User: The target is a Prochlorococcus (S)-ureidoglycine aminohydrolase cupin domain-containing protein.

Target sequence: MKVLISSPCSASVIIQYGIKSWPIWECEPSKFQWNYPDKEICLIIEGQAKINTQNGDIYVIKAGDLVEFPAGLNCEWEVTKTIKKHYRLGS

Starting minibinder: QKRPLSVSDRNEVANALYIFLRNNYGLSPEEAFYRAQRGRGRISEEVAAAFAANSGISDEELDRIYQRFVDRFRARLEAAAR

Folding the sequences together gives this model.
Amino acid sequence: MKVLISSPCSASVIIQYGIKSWPIWECEPSKFQWNYPDKEICLIIEGQAKINTQNGDIYVIKAGDLVEFPAGLNCEWEVTKTIKKHYRLGS
Amino acid sequence: QKRPLSVSDRNEVANALYIFLRNNYGLSPEEAFYRAQRGRGRISEEVAAAFAANSGISDEELDRIYQRFVDRFRARLEAAAR
């Protein structure tokens, strides 16, 4: 299972999905385990993080990226610059 | 006793609480995630109204469950340190 990244996210996708109405999450630099029972789609507004998945894949995500975390993913987040993102969870 | 959780510990507690709430209280994934953040983050008035309409857990019950998760997490750290 894979993390999907569109870098950068196009303006038309932001409008089509209504992303600016989605909730916002912020996180200071830190490292933590995160398990995804639900798919998450998010637009990274600010910051940068490294995602290290259980199967050993490493992803770097940064401001401007649209990121999809699949349901069933287990990973470690390493926030290297304070993250701010719009997010949507579930189908 | 009451030292603040680090950002890392807070996120791991929030992840466990989110999973528990979505599995046991009929909350949507987004509401469970938001409530597990314990007031951090931002939602629009429209989203807030939707969450209120779908309330499956009182604030008091959420506080008790949150404290149980915090207590369990701290106990696990202490056991690992032995």

Advisor: All structures and effects on binding here are computed predictions, not measurements.

User: Does changing the binder's asparagine 11 to tyrosine and arginine 22 to leucine make it less effective at binding?

Advisor: Yes, it is predicted to be less effective. Tyr11 keeps asparagine's contact with target Phe32, adds Trp25 and Cys27, and hydrogen-bonds to Glu28. However, uncharged Leu22 cannot keep arginine's salt bridge to target Asp38, and binder Tyr18 loses its hydrogen bond to the same residue. Leaving that carboxylate without these partners may outweigh the new packing, though the edits' effects cannot be separated.

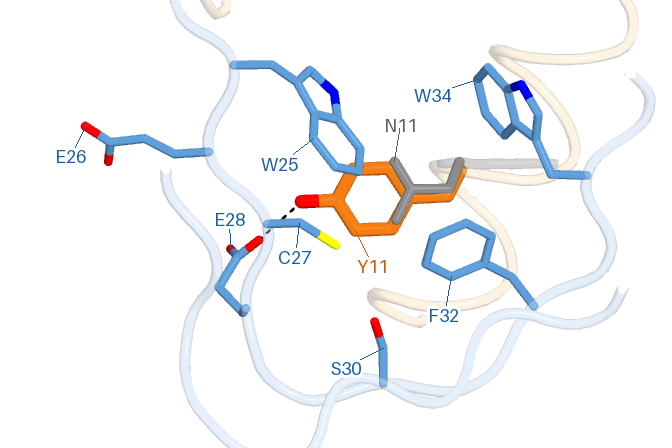
Asparagine 11 to tyrosine, with the old side chain gray, the new one orange and target residues, including Trp25, Cys27, Glu28 and Phe32, blue. These views use one predicted model apiece and draw its polar contacts as dashes; some don't hold up in repeat predictions, and the text doesn't count them.

User: Do arginine 22 to lysine and glutamate 30 to alanine strengthen binding?

Advisor: No, predicted binding gets weaker. Lys22 preserves the salt bridge to target Asp38 but loses Pro37, while the short Ala30 gives up glutamate's packing against target Arg88 and Leu89. Either loss could be responsible.

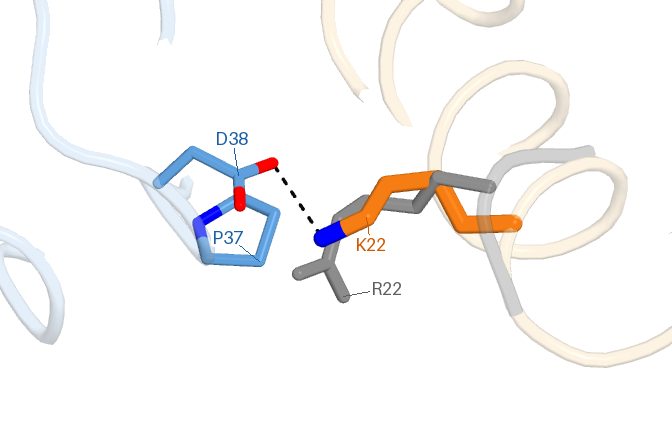
Arginine 22 to lysine, beside target Pro37 and Asp38.

User: Would glycine 41 to valine strengthen the binder's grip?

Advisor: Yes, the modelled grip strengthens, and this variant becomes the parent sequence. Gly41, in a binder loop, only grazes target Ile24, whereas valine rests against target Trp25 and Tyr87. A compact hydrophobic side chain probably helps by covering aromatic surface that glycine leaves open. Binder Asn15 and Tyr18 also gain packing, on target Asn35 and Trp34 respectively.

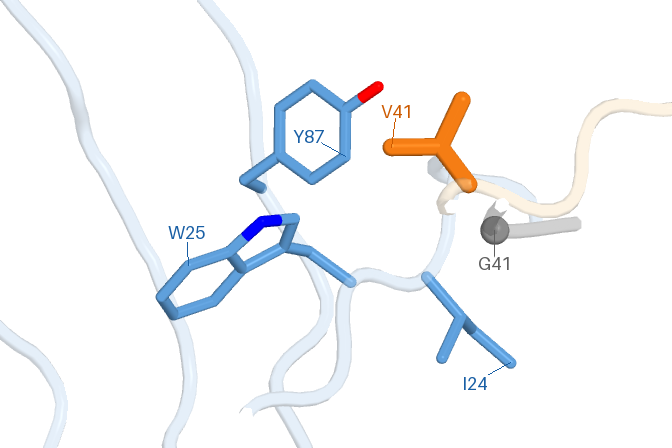
Glycine 41 to valine, with target Ile24, Trp25 and Tyr87.

User: Tell me what glutamate 30 to tyrosine does to affinity.

Advisor: It lowers predicted affinity sharply. In the parent sequence, Glu30 on the second helix lies against target Arg88 and Leu89 and hydrogen-bonds to the Leu89 backbone. Tyrosine keeps target Arg88 and reaches Pro23 and Tyr87, but loses both links to Leu89, which the ring's packing apparently cannot replace.

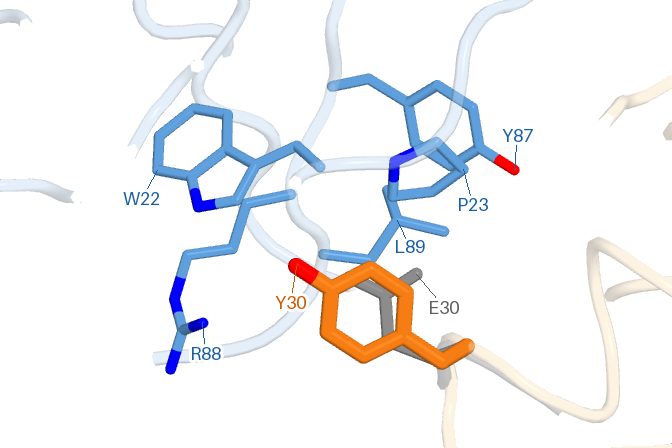
Glutamate 30 to tyrosine, among target Pro23, Tyr87, Arg88 and Leu89.

User: Rate valine 7 to threonine plus glutamate 30 to tyrosine as positive, negative or null for affinity.

Advisor: Strongly negative, by prediction. Tyr30 again lets go of target Leu89. On the first helix, the more polar Thr7 keeps valine's contact with target Ser30 but not Glu28. The tyrosine edit is very costly alone, so threonine's share is unclear.

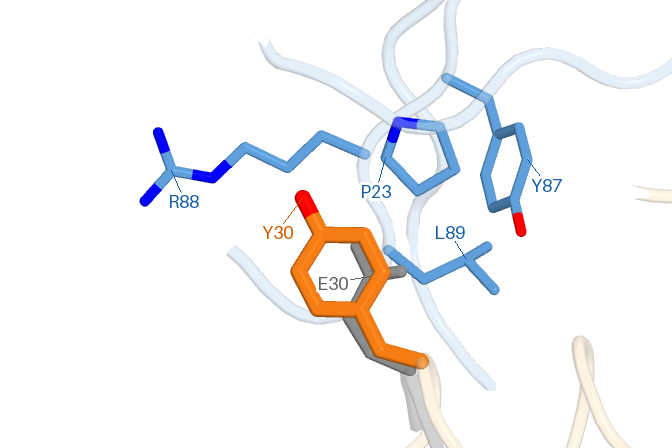
Glutamate 30 to tyrosine in this variant, with target Pro23, Tyr87, Arg88 and Leu89.

User: Do isoleucine 19 to lysine and proline 29 to methionine compromise recognition of the target?

Advisor: Yes, recognition is predicted to suffer. Lys19 still meets target Pro37 and adds a hydrogen bond to Asn35, while Met29 covers target Asp38, Leu89 and Gly90 as proline does. With both gains and losses elsewhere, the contacts do not explain the decline.

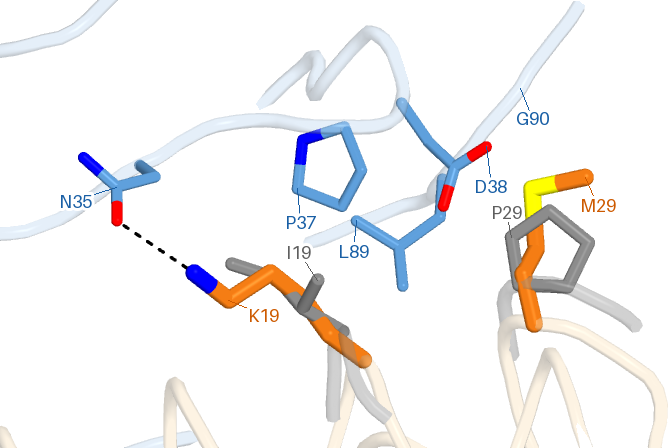
Proline 29 to methionine and isoleucine 19 to lysine, with target Asn35, Pro37, Asp38, Leu89 and Gly90.

User: Does asparagine 23 to arginine render the binder less effective?

Advisor: No, it is expected to be about equally effective, and the parent sequence stays. Neither side chain at this first-helix position makes lasting contact with the target, which probably explains the tolerance.

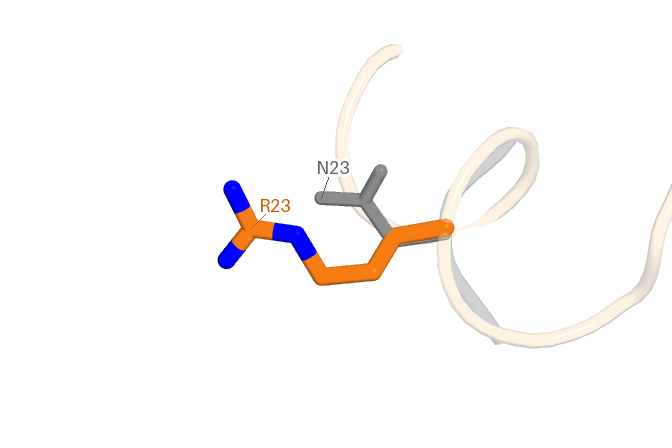
Asparagine 23 to arginine, with no target residue near enough to draw.

User: Do serine 8 to alanine and valine 47 to methionine strengthen binding?

Advisor: Yes, predicted binding strengthens, and both edits join Val41 in the parent sequence. Ala8 gives up serine's hydrogen bond to the backbone of target Lys31 and only brushes that strand. On the third helix, Met47 reaches target Pro23, where valine has no stable contact. This added hydrophobic packing is a plausible cause, but neither edit is tested alone. The gain comes despite binder Gln37 losing its hold on target Trp25.

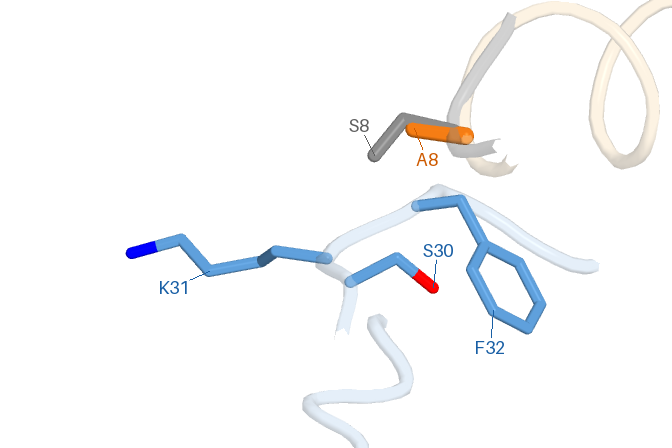
Serine 8 to alanine, beside target Ser30, Lys31 and Phe32.

User: Would asparagine 23 to arginine with glutamate 30 to tyrosine tighten the grip?

Advisor: No, modelled binding stays roughly where it is, and neither edit is kept. Arg23 remains off the interface. This time Tyr30 preserves glutamate's packing and backbone hydrogen bond at target Leu89 while adding Pro23, Tyr87 and Arg88. That may be why tyrosine is tolerated here, although a new salt bridge from binder Arg42 to target Glu26 could also compensate.

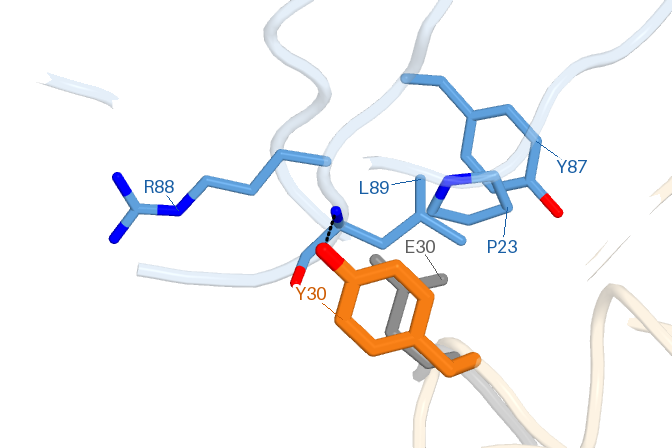
Glutamate 30 to tyrosine, shown against target Pro23, Tyr87, Arg88 and Leu89.

User: What does arginine 38 to proline do to affinity?

Advisor: It lowers computed affinity. Neither residue steadily touches the target, but nearby binder Val41 loses its packing against target Trp25. Proline restricts the backbone, so it may reshape the loop that positions the valine.

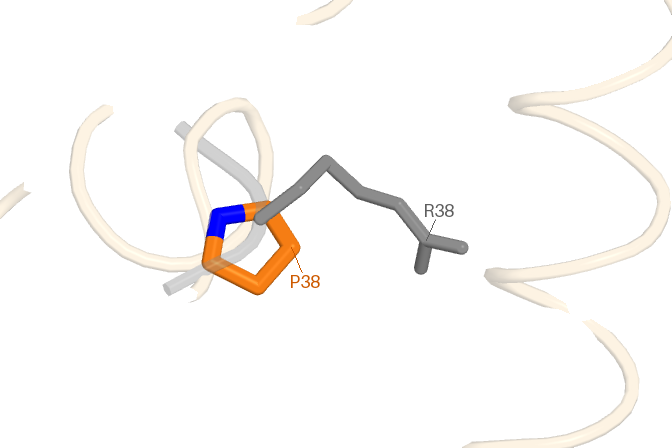
Arginine 38 to proline, with no target residue within drawing range.

User: Is alanine 8 to isoleucine positive, negative or null for affinity?

Advisor: Strongly negative, the prediction suggests. Alanine skims target Ser30, Lys31 and Phe32, whereas isoleucine finds no settled contact. Binder Val7, Arg22 and Glu30 also lose packing, on target Ser30, Asp38 and Leu89 respectively. Such scattered losses suggest that the bulky, branched side chain fits poorly and shifts the whole binder.

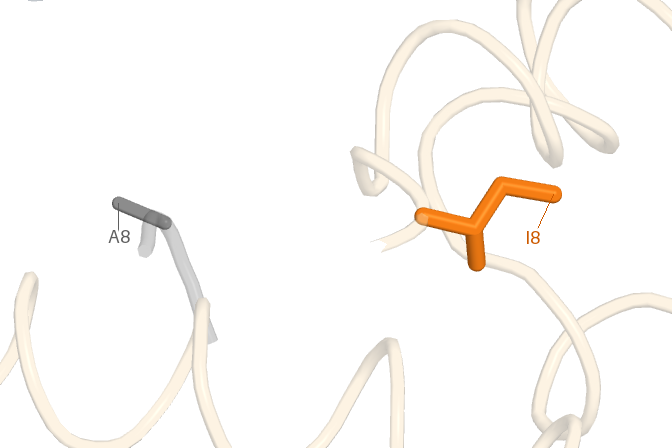
Alanine 8 to isoleucine, with the old binder laid onto the new pose and no target residue close enough to draw.

User: Do glutamate 30 to tyrosine and glutamine 37 to asparagine compromise recognition?

Advisor: Yes, modelled recognition is compromised. Tyr30 retains the bond to target Leu89, and Asn37 packs against target Trp25, which glutamine only grazes. However, binder Ile43 and Met47 both come away from target Pro23, which Tyr30 now touches. Losing that hydrophobic cover may be the cost, though it cannot be assigned to one edit.

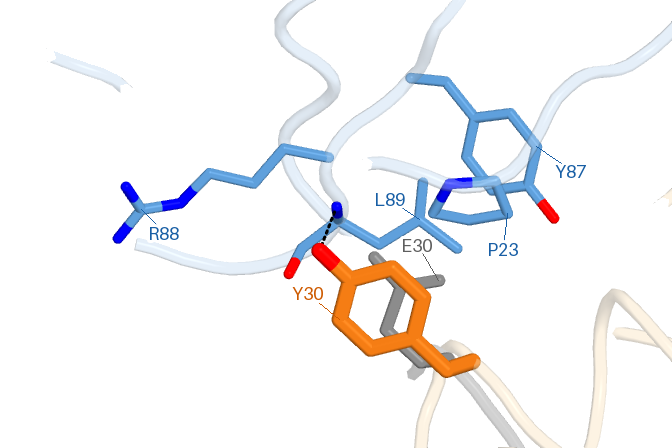
Glutamate 30 to tyrosine, near target Pro23, Tyr87, Arg88 and Leu89.

User: Does phenylalanine 33 to glutamine make the binder less effective?

Advisor: No, it is predicted to bind about equally well, and the parent sequence is unchanged. From the second helix, Phe33 contacts target Trp25, Trp34, Tyr87 and Leu89, while glutamine keeps only Tyr87 and Leu89. Binder Asn11 and Tyr18 pick up target Trp34 and Leu89 respectively, perhaps making up for the missing ring.

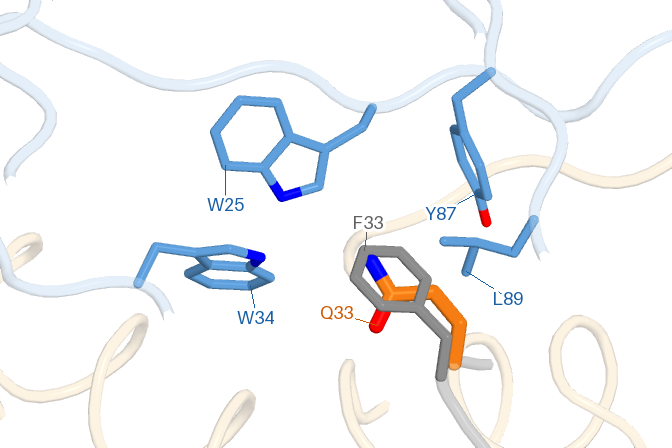
Phenylalanine 33 to glutamine, among target Trp25, Trp34, Tyr87 and Leu89.

User: Do glutamate 30 to leucine and valine 41 to tryptophan strengthen binding?

Advisor: No, predicted binding gets much weaker. Leu30 touches target Tyr87 instead of Leu89, and its side chain cannot hydrogen-bond. Trp41 keeps target Trp25 but trades Tyr87 for Glu26, while binder Arg42 and Ile43 lose packing on target Ile24 and Pro23. The large ring may crowd the loop, though either edit could drive the loss.

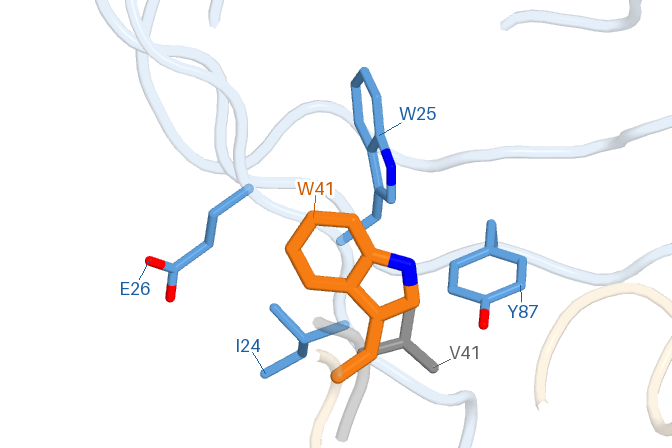
Valine 41 to tryptophan, with target Ile24, Trp25, Glu26 and Tyr87.

User: Would phenylalanine 33 to tyrosine strengthen the grip?

Advisor: No, the computed grip stays about the same, so Phe33 remains. Tyrosine holds on to target Trp34, Tyr87 and Leu89 but loses Trp25. As with glutamine, reaching Trp25 from this position seems dispensable.

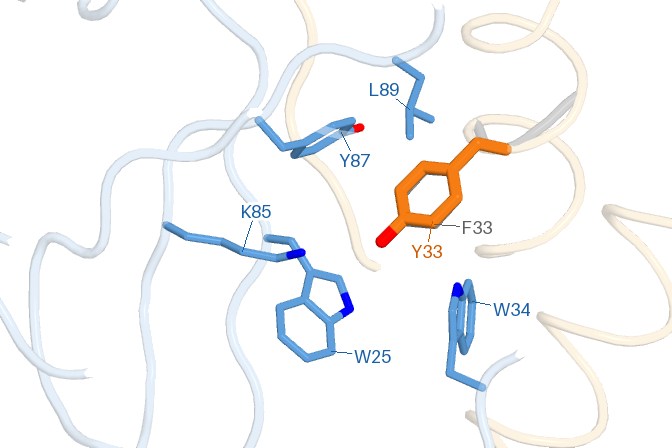
Phenylalanine 33 to tyrosine, with target residues including Trp25, Trp34, Tyr87 and Leu89.

User: Tell me what glutamate 12 to methionine and asparagine 15 to histidine do to affinity.

Advisor: They lower predicted affinity greatly. On the first helix, Glu12 lies against target Phe32 and Gln33 and hydrogen-bonds to the Gln33 backbone, whereas methionine merely brushes Phe32. His15 keeps asparagine's packing on target Trp34 and Asn35 and its bond to the Asn35 backbone. The lost contacts point toward position 12, but the larger histidine could be contributing to that separation.

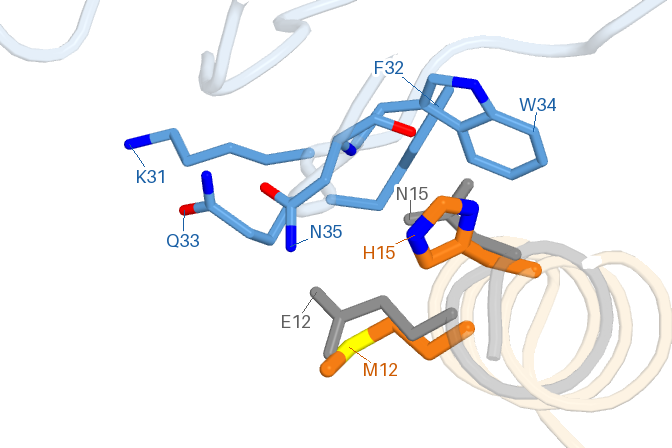
Asparagine 15 to histidine and glutamate 12 to methionine, along target Lys31 through Asn35.

User: How would you rate asparagine 15 to isoleucine for affinity?

Advisor: Most likely strongly negative, according to the prediction. The variant cannot be placed reliably on the target, so its contacts are unknown. Asparagine's small amide hydrogen-bonds to the backbone of target Asn35, which isoleucine's side chain cannot do. Both polarity and size may matter here, since the histidine variant keeps that bond and still fares badly.

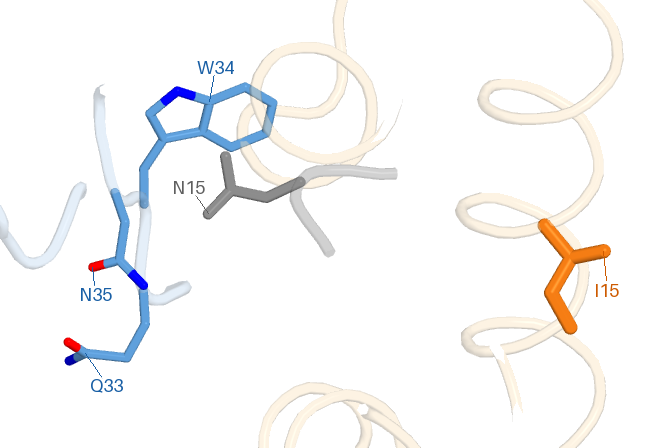
Asparagine 15 to isoleucine, with the variant laid onto the earlier design's pose beside target Gln33, Trp34 and Asn35.

User: Does glutamate 12 to leucine compromise recognition?

Advisor: No, predicted recognition is essentially unaffected, and the edit is not kept. Leucine loses the hydrogen bond to the backbone of target Gln33 but still packs against Phe32 and Gln33, and binder Ala14 gains contact with target Trp34. Packing at position 12 therefore seems to matter more than the bond or the charge.

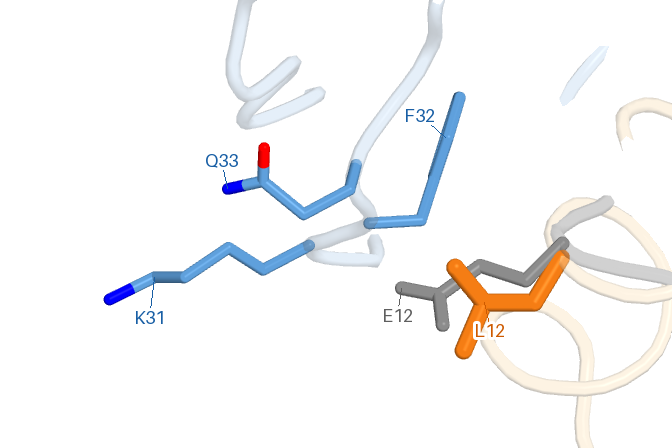
Glutamate 12 to leucine, beside target Lys31, Phe32 and Gln33.

User: Which design is best overall?

Advisor: The one carrying glycine 41 to valine, serine 8 to alanine and valine 47 to methionine. It is predicted to bind far better than the starting design, with a confidently modelled interface.

Final sequence: QKRPLSVADRNEVANALYIFLRNNYGLSPEEAFYRAQRGRVRISEEMAAAFAANSGISDEELDRIYQRFVDRFRARLEAAAR

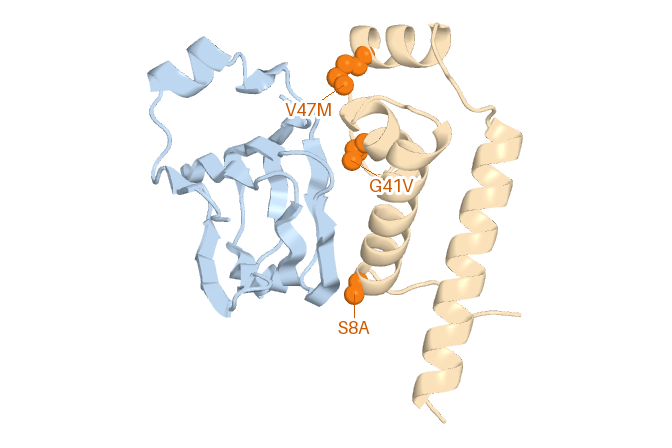
The final complex, with the target pale blue, the binder pale orange and side chains that differ from the start as orange spheres.

User: What does this target want from a binder?

Advisor: The predictions favor a first helix fitted closely along the target from Glu28 to Asp38. On the binder, that means a small residue at position 8, a side chain at 12 that maintains packing, such as glutamate or leucine, and asparagine at 15 to bond with the target backbone. Binder Tyr18 and Arg22 give target Asp38 a hydrogen-bond donor and a positive charge.

They also favor moderately sized hydrophobic residues: binder Val41 against target Trp25 and Tyr87, the only gain traced to a single edit, and probably binder Ile43 and Met47 over target Pro23. Binder position 30 does best when it keeps its hydrogen bond to the backbone of target Leu89, as glutamate does in the final design. Position 33 accepts phenylalanine, tyrosine or glutamine.

The predictions argue against isoleucine at binder position 8 or 15 and proline at loop position 38. Less certainly, because the evidence comes from paired edits, they disfavor a large ring at 41 and removing the positive charge at 22.